The target is an ESAT-6-like protein from Mycolicibacter, or possibly one domain of it. The site is a helical surface that mixes hydrophobic and charged side chains, and the binder is a nanobody (VHH).

Target sequence: MADIIRVQVEALAAQSKNATDAAEEIGQRLAGLRTRMDNLASTWTGGTAAPAYLDIWNEISEECHDMIEDLSWIGKSLSAAASAYTRMEHGAVQAFHEVNRSAPDSGRL

Starting nanobody: QVQLQESGGGLVQAGGSLRLSCAVSGSVSTILFTDWYRQAPGKQRELVASLTSRGNTIYADSVKGRFTITRDNAKNTVYLQMNSLKPEDTAVYYCHAGLLGSDPDDYFGFYWGQGTQVTVSS

The predicted pose of the binder on its target:
Amino acid sequence: MADIIRVQVEALAAQSKNATDAAEEIGQRLAGLRTRMDNLASTWTGGTAAPAYLDIWNEISEECHDMIEDLSWIGKSLSAAASAYTRMEHGAVQAFHEVNRSAPDSGRL
Amino acid sequence: QVQLQESGGGLVQAGGSLRLSCAVSGSVSTILFTDWYRQAPGKQRELVASLTSRGNTIYADSVKGRFTITRDNAKNTVYLQMNSLKPEDTAVYYCHAGLLGSDPDDYFGFYWGQGTQVTVSS
Repeated sequence: MADIIRVQVEALAAQSKNATDAAEEIGQRLAGLRTRMDNLASTWTGGTAAPAYLDIWNEISEECHDMIEDLSWIGKSLSAAASAYTRMEHGAVQAFHEVNRSAPDSGRL
Repeated sequence: QVQLQESGGGLVQAGGSLRLSCAVSGSVSTILFTDWYRQAPGKQRELVASLTSRGNTIYADSVKGRFTITRDNAKNTVYLQMNSLKPEDTAVYYCHAGLLGSDPDDYFGFYWGQGTQVTVSS
């Protein structure tokens, strides 16, 4: 039982880290790409094509921000789940020890 | 540049309350999420609370029902209301955010505050 719960907690923590790392990597790459796109926009003086490409870039950037938020949320949710499993196992162990004692009031606060 | 500054930490007796603030300053366009983390001596840093731009929250199981994260968008400030404090809550609390800057040189980033000490005595 403890080994199964421990494996579940380790798997949740690993996936939490993977999701958080992915969000950070996407954010860093997006920041670098935004810099290159801003440089391109500052030198691009041609007709109607430049405004159209900038509109598409802004739309793609918005979708990437949503992905970063979602990945960050998933990572944090997995971390919270791992912590909740750890506390449920601890609580079950403490409840078992208290049932095995004869007195319901231990006198500790 | 973008900066996060925590305040509101201090010494408090068990059972007491504190409200932490994290002011986001600089050329900020949009805040995607804000978090509070904490780290006690000799322990790993842990997530305490998270708040997304859509208003969704996550709380660590150890603080549910006692801590509340909120945001004042007009002030770009995030709060952590901590009630019914326990000695186990003693830690340095860090503000963390993912946000979009308004400065062309600072578009997107993840930012950390410097931390504020919370000490809960029995």

All structures and binding outcomes here come from computed models of the complex, not from measurements. Numbering is sequential along each chain and follows no antibody scheme. Each variant is built on and compared with the best design so far, called the template.

It would seem that L100I leaves predicted affinity for the target higher. This CDR3 residue rests against target H65 both as leucine and as isoleucine, while binder F110 loses its contacts with target A23 and E24. Branching closer to the backbone may suit the loop, but the contacts do not explain the gain. L100I enters the template.

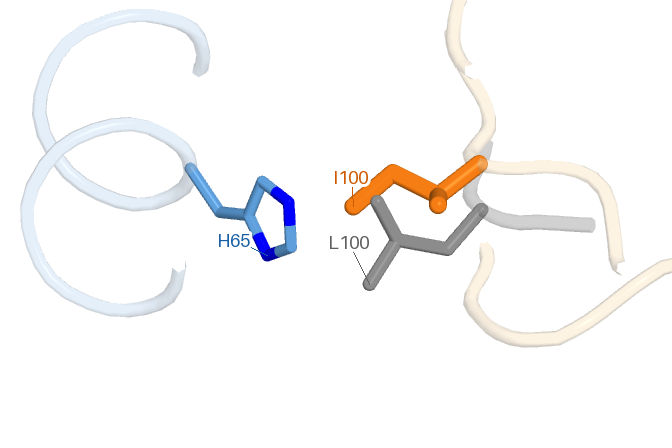
L100I beside target H65, with the old side chain in gray, the new one in orange and the target in blue. In every panel, a dashed line is a polar contact in that particular model; only those that persist from model to model count as bonds in the text.

The short version for I58K/Y107Q: binding is predicted to be far worse. In the template, I58 in CDR2 lies against target W73 and K76, while Y107 in CDR3 covers target L30, A31 and R34 and hydrogen-bonds to H65. The variant has no reliable modelled position. A positive charge near K76 and the loss of an aromatic ring could each be responsible.

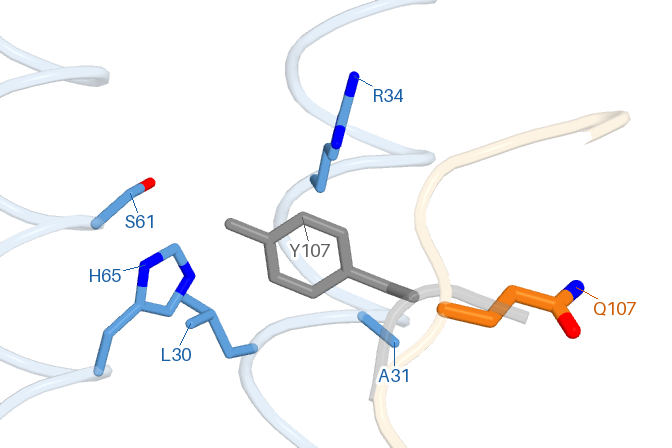
Y107Q near target L30, A31, R34, S61 and H65, with the variant laid onto the earlier design's pose.

Introduce S50G/T57E and what you get is a decline in predicted binding. Both CDR2 residues are marginal contacts, S50 grazing target K76 and T57 grazing target W73. The variant's placement is uncertain, so we can only infer that glycine loosens the strand or that glutamate suits its surroundings less well.

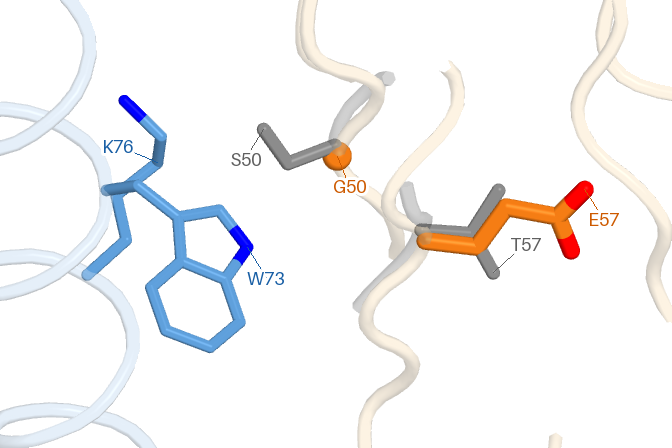
S50G/T57E with target W73 and K76.

For F33Y/I58V, the computed call is binding about unchanged from the template. In CDR1, Y33 keeps the contact with target S72 but gives up K76; V58 keeps target W73 and K76 and adds S77. Binder L32 and R54 also gain contacts with target H65 and D66 respectively, and binder T57 forms a backbone hydrogen bond to W73. Added contacts need not mean a better prediction, and the template stays.

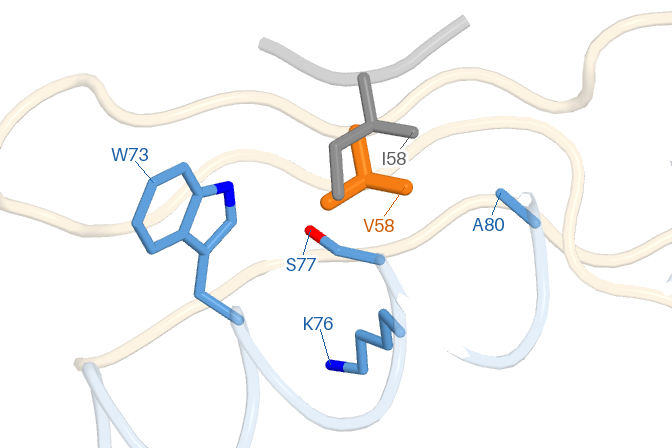
I58V among target W73, K76, S77 and A80.

With Y107F in place, predicted binding is weaker than for the template. Phenylalanine retains the ring that lay on target L30, A31 and R34, but lacks the hydroxyl for a hydrogen bond to H65. No dependable arrangement of the complex emerges. Since only the hydroxyl is removed, it probably helps to locate CDR3 on the target.

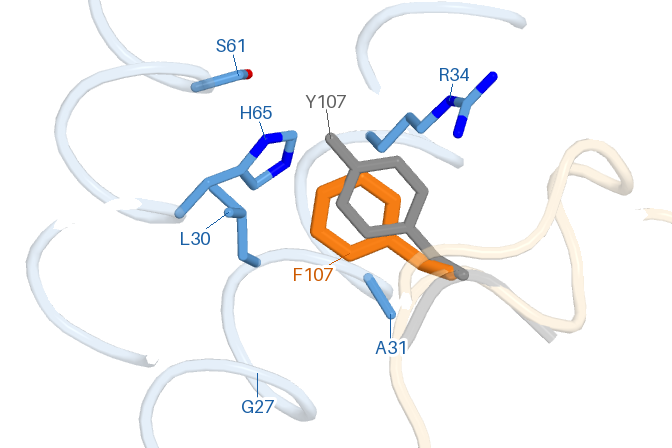
Y107F with target G27, L30, A31, R34, S61 and H65.

Should F108L be adopted, the target is expected to be held about equally tightly. F108 in CDR3 spans target E24, G27 and I68, whereas leucine reaches only G27. Binder F110 picks up E24, and binder T52 loses its hydrogen bond to target E69. A smaller hydrophobic residue appears tolerable here, perhaps because a neighbour compensates, but the template keeps F108.

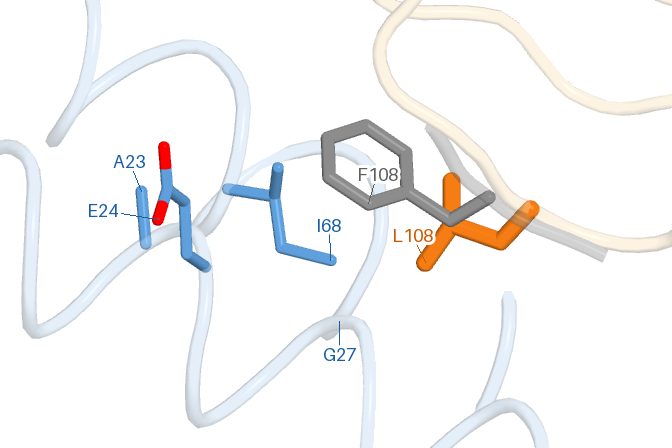
F108L near target A23, E24, G27 and I68.

It would seem that D35P/P104A leaves modelled affinity much lower. Binder D35 in CDR1 forms a salt bridge with target K76, while P104 in CDR3 only brushes target T35. The variant cannot be placed with confidence. Proline at 35 removes a charge and may distort the strand, making it the likelier culprit, although this pair does not isolate it.

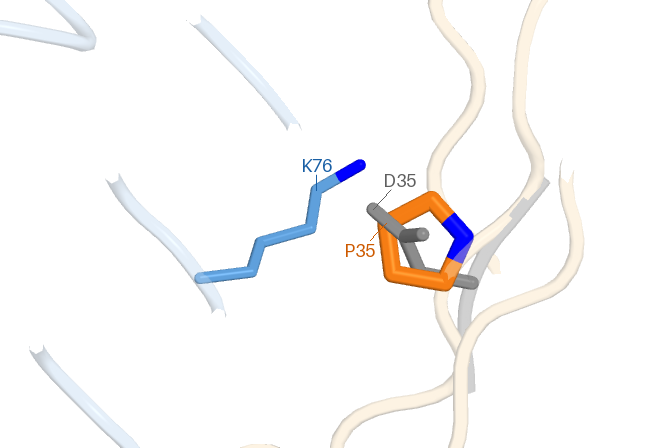
D35P beside target K76, with the variant superimposed on the earlier design's pose.

In short, L32P/F33L is expected to bind far worse. These CDR1 neighbours lie along one target helix, L32 on I68 and F33 on S72 and K76, and the variant finds no convincing fit. Proline may bend the loop, and leucine offers less surface than an aromatic ring; the effects cannot be separated.

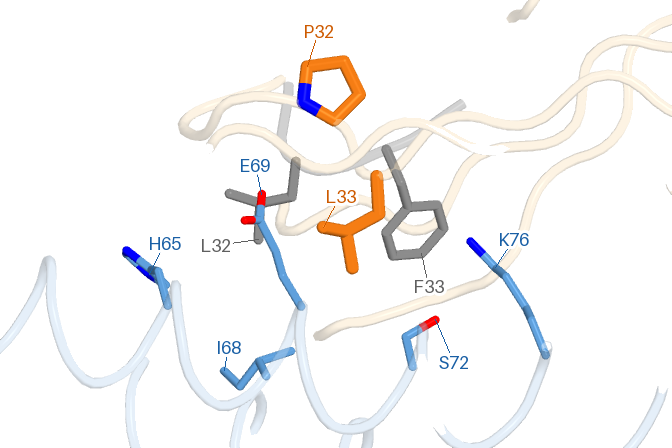
L32P/F33L with target H65, I68, E69, S72 and K76.

Introduce I58V/Y59M and you get an improvement in predicted binding. V58 keeps target K76 and trades W73 for S77, and M59 just reaches target A80, where Y59 had no lasting contact. Binder R54 settles against target D66 and E69, with a backbone hydrogen bond to the latter, suggesting that CDR2 sits better as a whole. I58V was neutral alongside F33Y, but neither of the present mutations is tested alone. Both join the template.

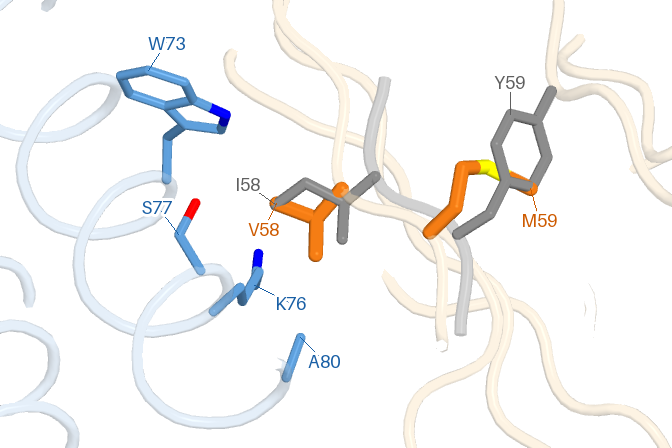
I58V/Y59M near target W73, K76, S77 and A80.

For P104S, the prediction is essentially unchanged binding. The proline skims target T35 and D38, and serine makes no consistent contact. This part of CDR3 seems to contribute little, and the template retains P104.

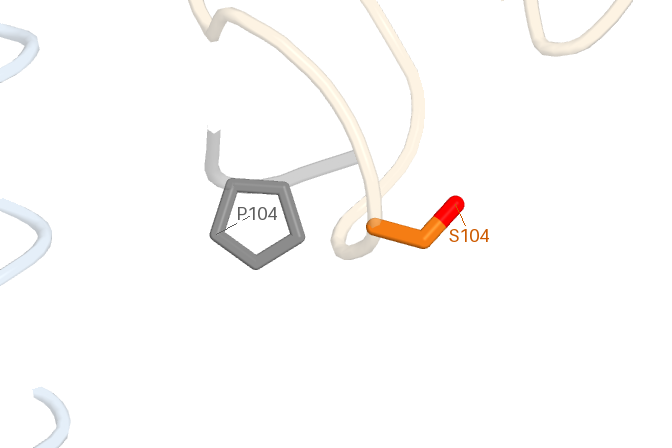
P104S with the old binder laid onto the new pose and no target residue close enough to draw.

With G98I/P104S in place, modelled binding is far weaker than for the template. G98 in CDR3 has no stable target contact, yet the variant lacks a well-defined placement. Because P104S alone was neutral, suspicion falls on G98I. Glycine may provide room or a backbone shape that the loop needs, so a residue can matter without touching the target.

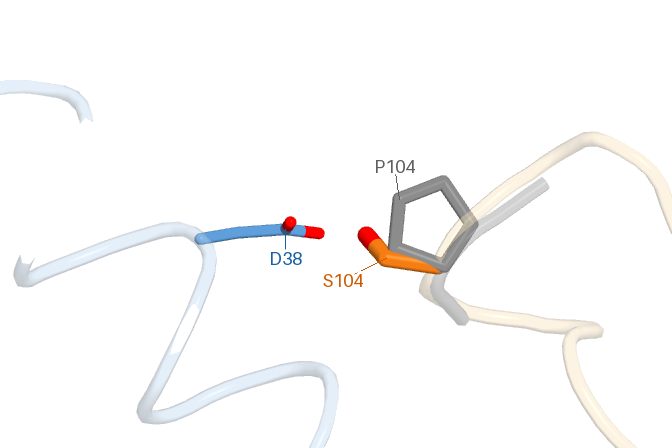
P104S with target D38.

Should T30K be adopted, the target is predicted to be held more tightly. T30 in CDR1 makes no persistent contact, but the longer, positive lysine reaches target E62 and forms a salt bridge. This plausibly extends the interface along the acidic stretch that also includes target D66, E69 and D70. T30K is carried forward.

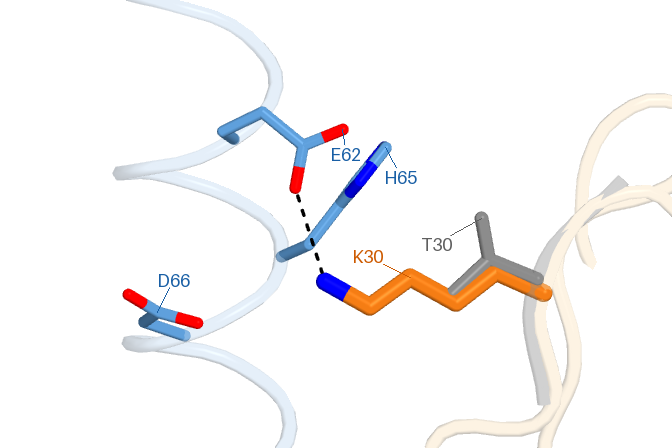
T30K near target E62, H65 and D66.

It would seem that D35Y leaves predicted affinity far lower. Tyrosine cannot replace the aspartate's salt bridge with target K76, and the model offers no trustworthy arrangement. This single mutation shows that position 35 is sensitive, though lost charge and added bulk are both possible reasons.

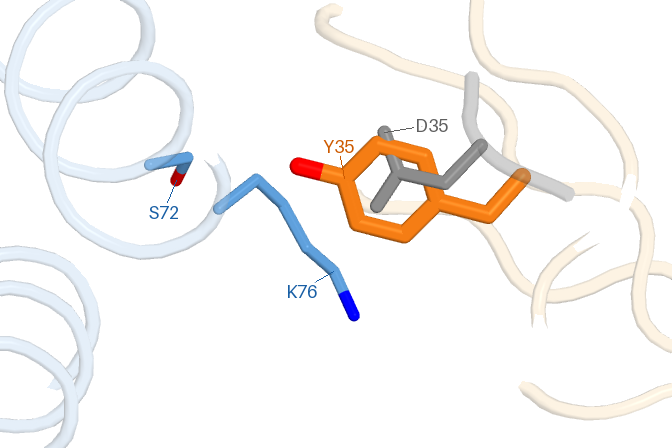
D35Y with target S72 and K76.

The short version for F33N/S102E: worse binding is predicted. N33 leaves target S72 and K76 for E69, where it makes a backbone hydrogen bond, and E102 in CDR3 loses serine's faint contact with target R34. Binder V58 regains target W73, but binder L32 leaves H65, and binder T52 and R54 lose hydrogen bonds to E69 and D66 respectively. Losing the ring at 33 is a plausible cause, although S102E may contribute.

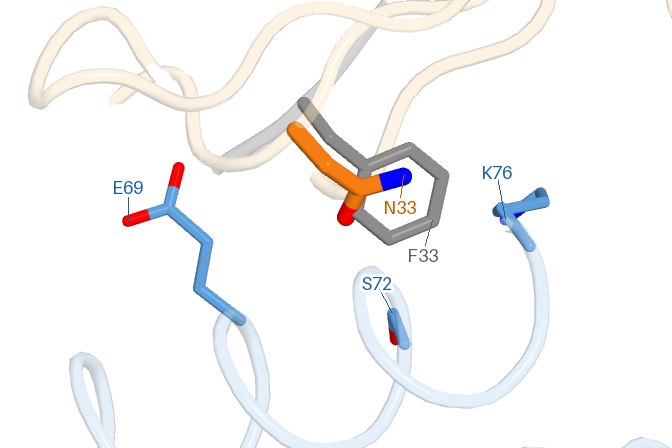
F33N near target E69, S72 and K76.

Introduce K30E/S53Y and the result is a steep decline in computed binding. The salt bridge from binder position 30 to target E62 gives way to neighbouring negative charges. In CDR2, Y53 keeps the backbone hydrogen bond to target E69 but loses serine's side-chain bond, and binder L32 comes off target H65. Repulsion fits the earlier benefit of lysine at 30, though the bulky tyrosine may share the blame.

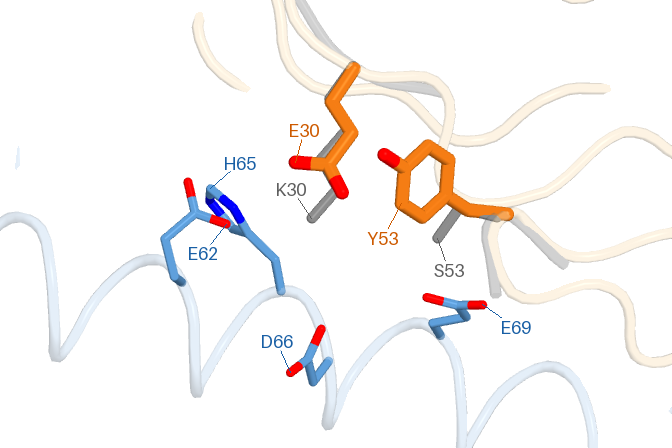
K30E/S53Y with target E62, H65, D66 and E69.

For S53T/G101Y, the computed call is weakened binding relative to the template. T53 retains the backbone hydrogen bond to target E69, but its side chain now only presses against that residue. G101 in CDR3 lightly touches target R34, whereas Y101 finds no steady partner. The cost could lie in threonine's branching or in the loss of a flexible glycine.

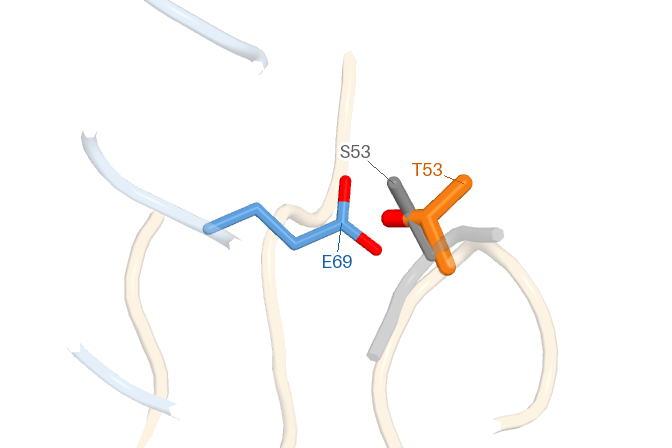
S53T beside target E69.

With N56D in place, binding is expected to be weaker than for the template. Both residues lie against target W73, and binder V58 gains contact there too. However, binder R54 loses its packing and hydrogen bond with target D66, and binder T57 loses its backbone bond to W73. As the shape hardly changes, the new negative charge probably unsettles CDR2 near the acidic helix.

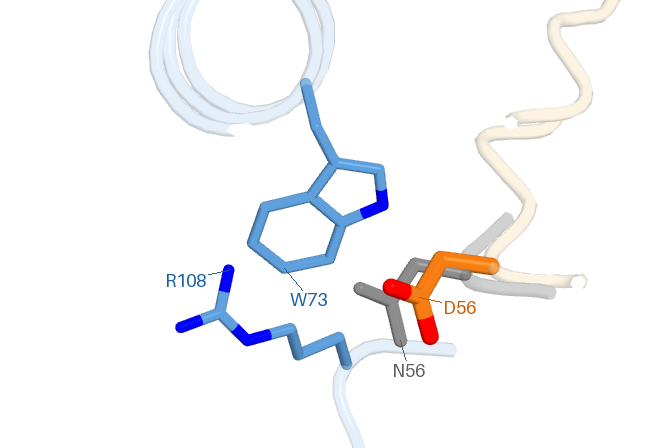
N56D with target W73 and R108.

Should S53N/F110Y be adopted, the prediction is a tighter hold on the target. N53 keeps only the backbone hydrogen bond to target E69, so serine's side-chain bond appears dispensable. Y110 in CDR3 rests on target E24 as phenylalanine did, and binder K30 gains a hydrogen bond to target H65. The local contacts do not reveal which mutation helps, and both enter the template.

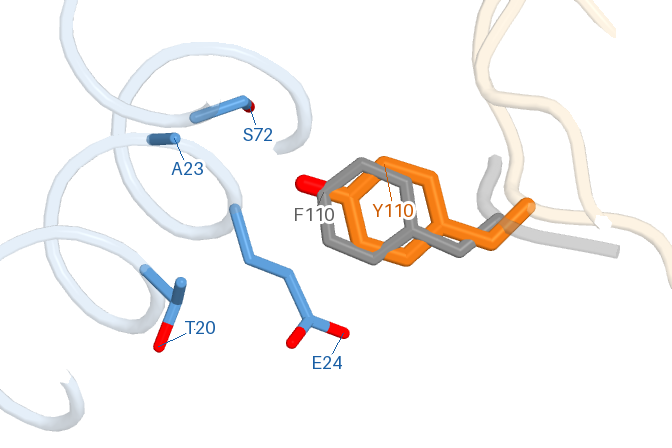
F110Y near target T20, A23, E24 and S72.

It would seem that D35H leaves computed affinity much lower. Histidine still touches target K76 but forms no salt bridge, and binder F33 loses its contact with that lysine. A new hydrogen bond from binder Y37 to K76 does not appear to compensate. Together with the proline and tyrosine variants, this suggests that position 35 needs a compact, negative side chain.

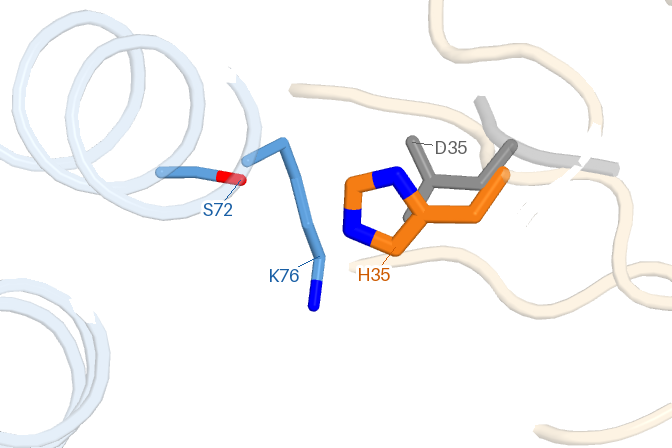
D35H with target S72 and K76.

The best design overall carries T30K/S53N/I58V/Y59M/L100I/F110Y. It is predicted to bind far better than the starting nanobody, with moderate confidence in the modelled interface.

Final sequence: QVQLQESGGGLVQAGGSLRLSCAVSGSVSKILFTDWYRQAPGKQRELVASLTNRGNTVMADSVKGRFTITRDNAKNTVYLQMNSLKPEDTAVYYCHAGLIGSDPDDYFGYYWGQGTQVTVSS

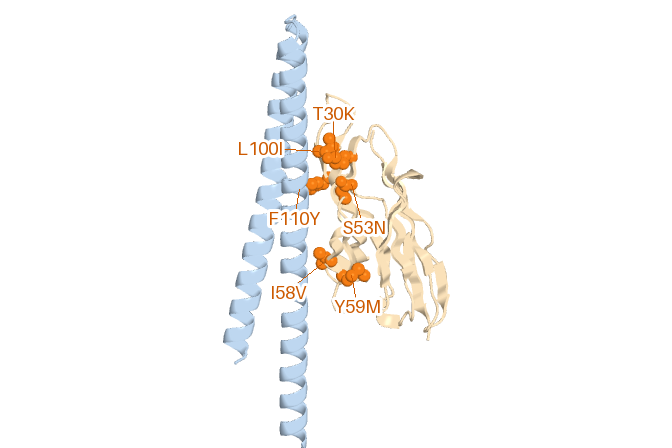
The whole final complex, with the target in pale blue, the binder in pale orange and side chains that differ from the start as orange spheres.

The predictions favor a binder that matches this target's charges. The clearest case is binder D35 opposite target K76, with binder F33, L47 and V58 packed around the same lysine. The acidic stretch suits positive partners: binder K30 for target E62, and binder R54 for D66, E69 and D70. Framework D61 also pairs with target R87, although neither R54 nor D61 is tested by mutation.

Around these charges, the models favor tyrosine at binder position 107, its ring on target L30, A31 and R34 and its hydroxyl at H65. They also favor isoleucine at 100, an aromatic ring at 33 and neutral asparagine at 56 against target W73. Binder position 108 accepts leucine and 104 accepts serine, while V58/M59 and N53/Y110 are supported only as pairs.

The predictions argue against replacing binder D35, removing the hydroxyl of Y107 or making position 56 acidic. On the less direct evidence of paired mutations, also avoid a negative charge at 30, proline at 32 and a bulky residue in place of G98.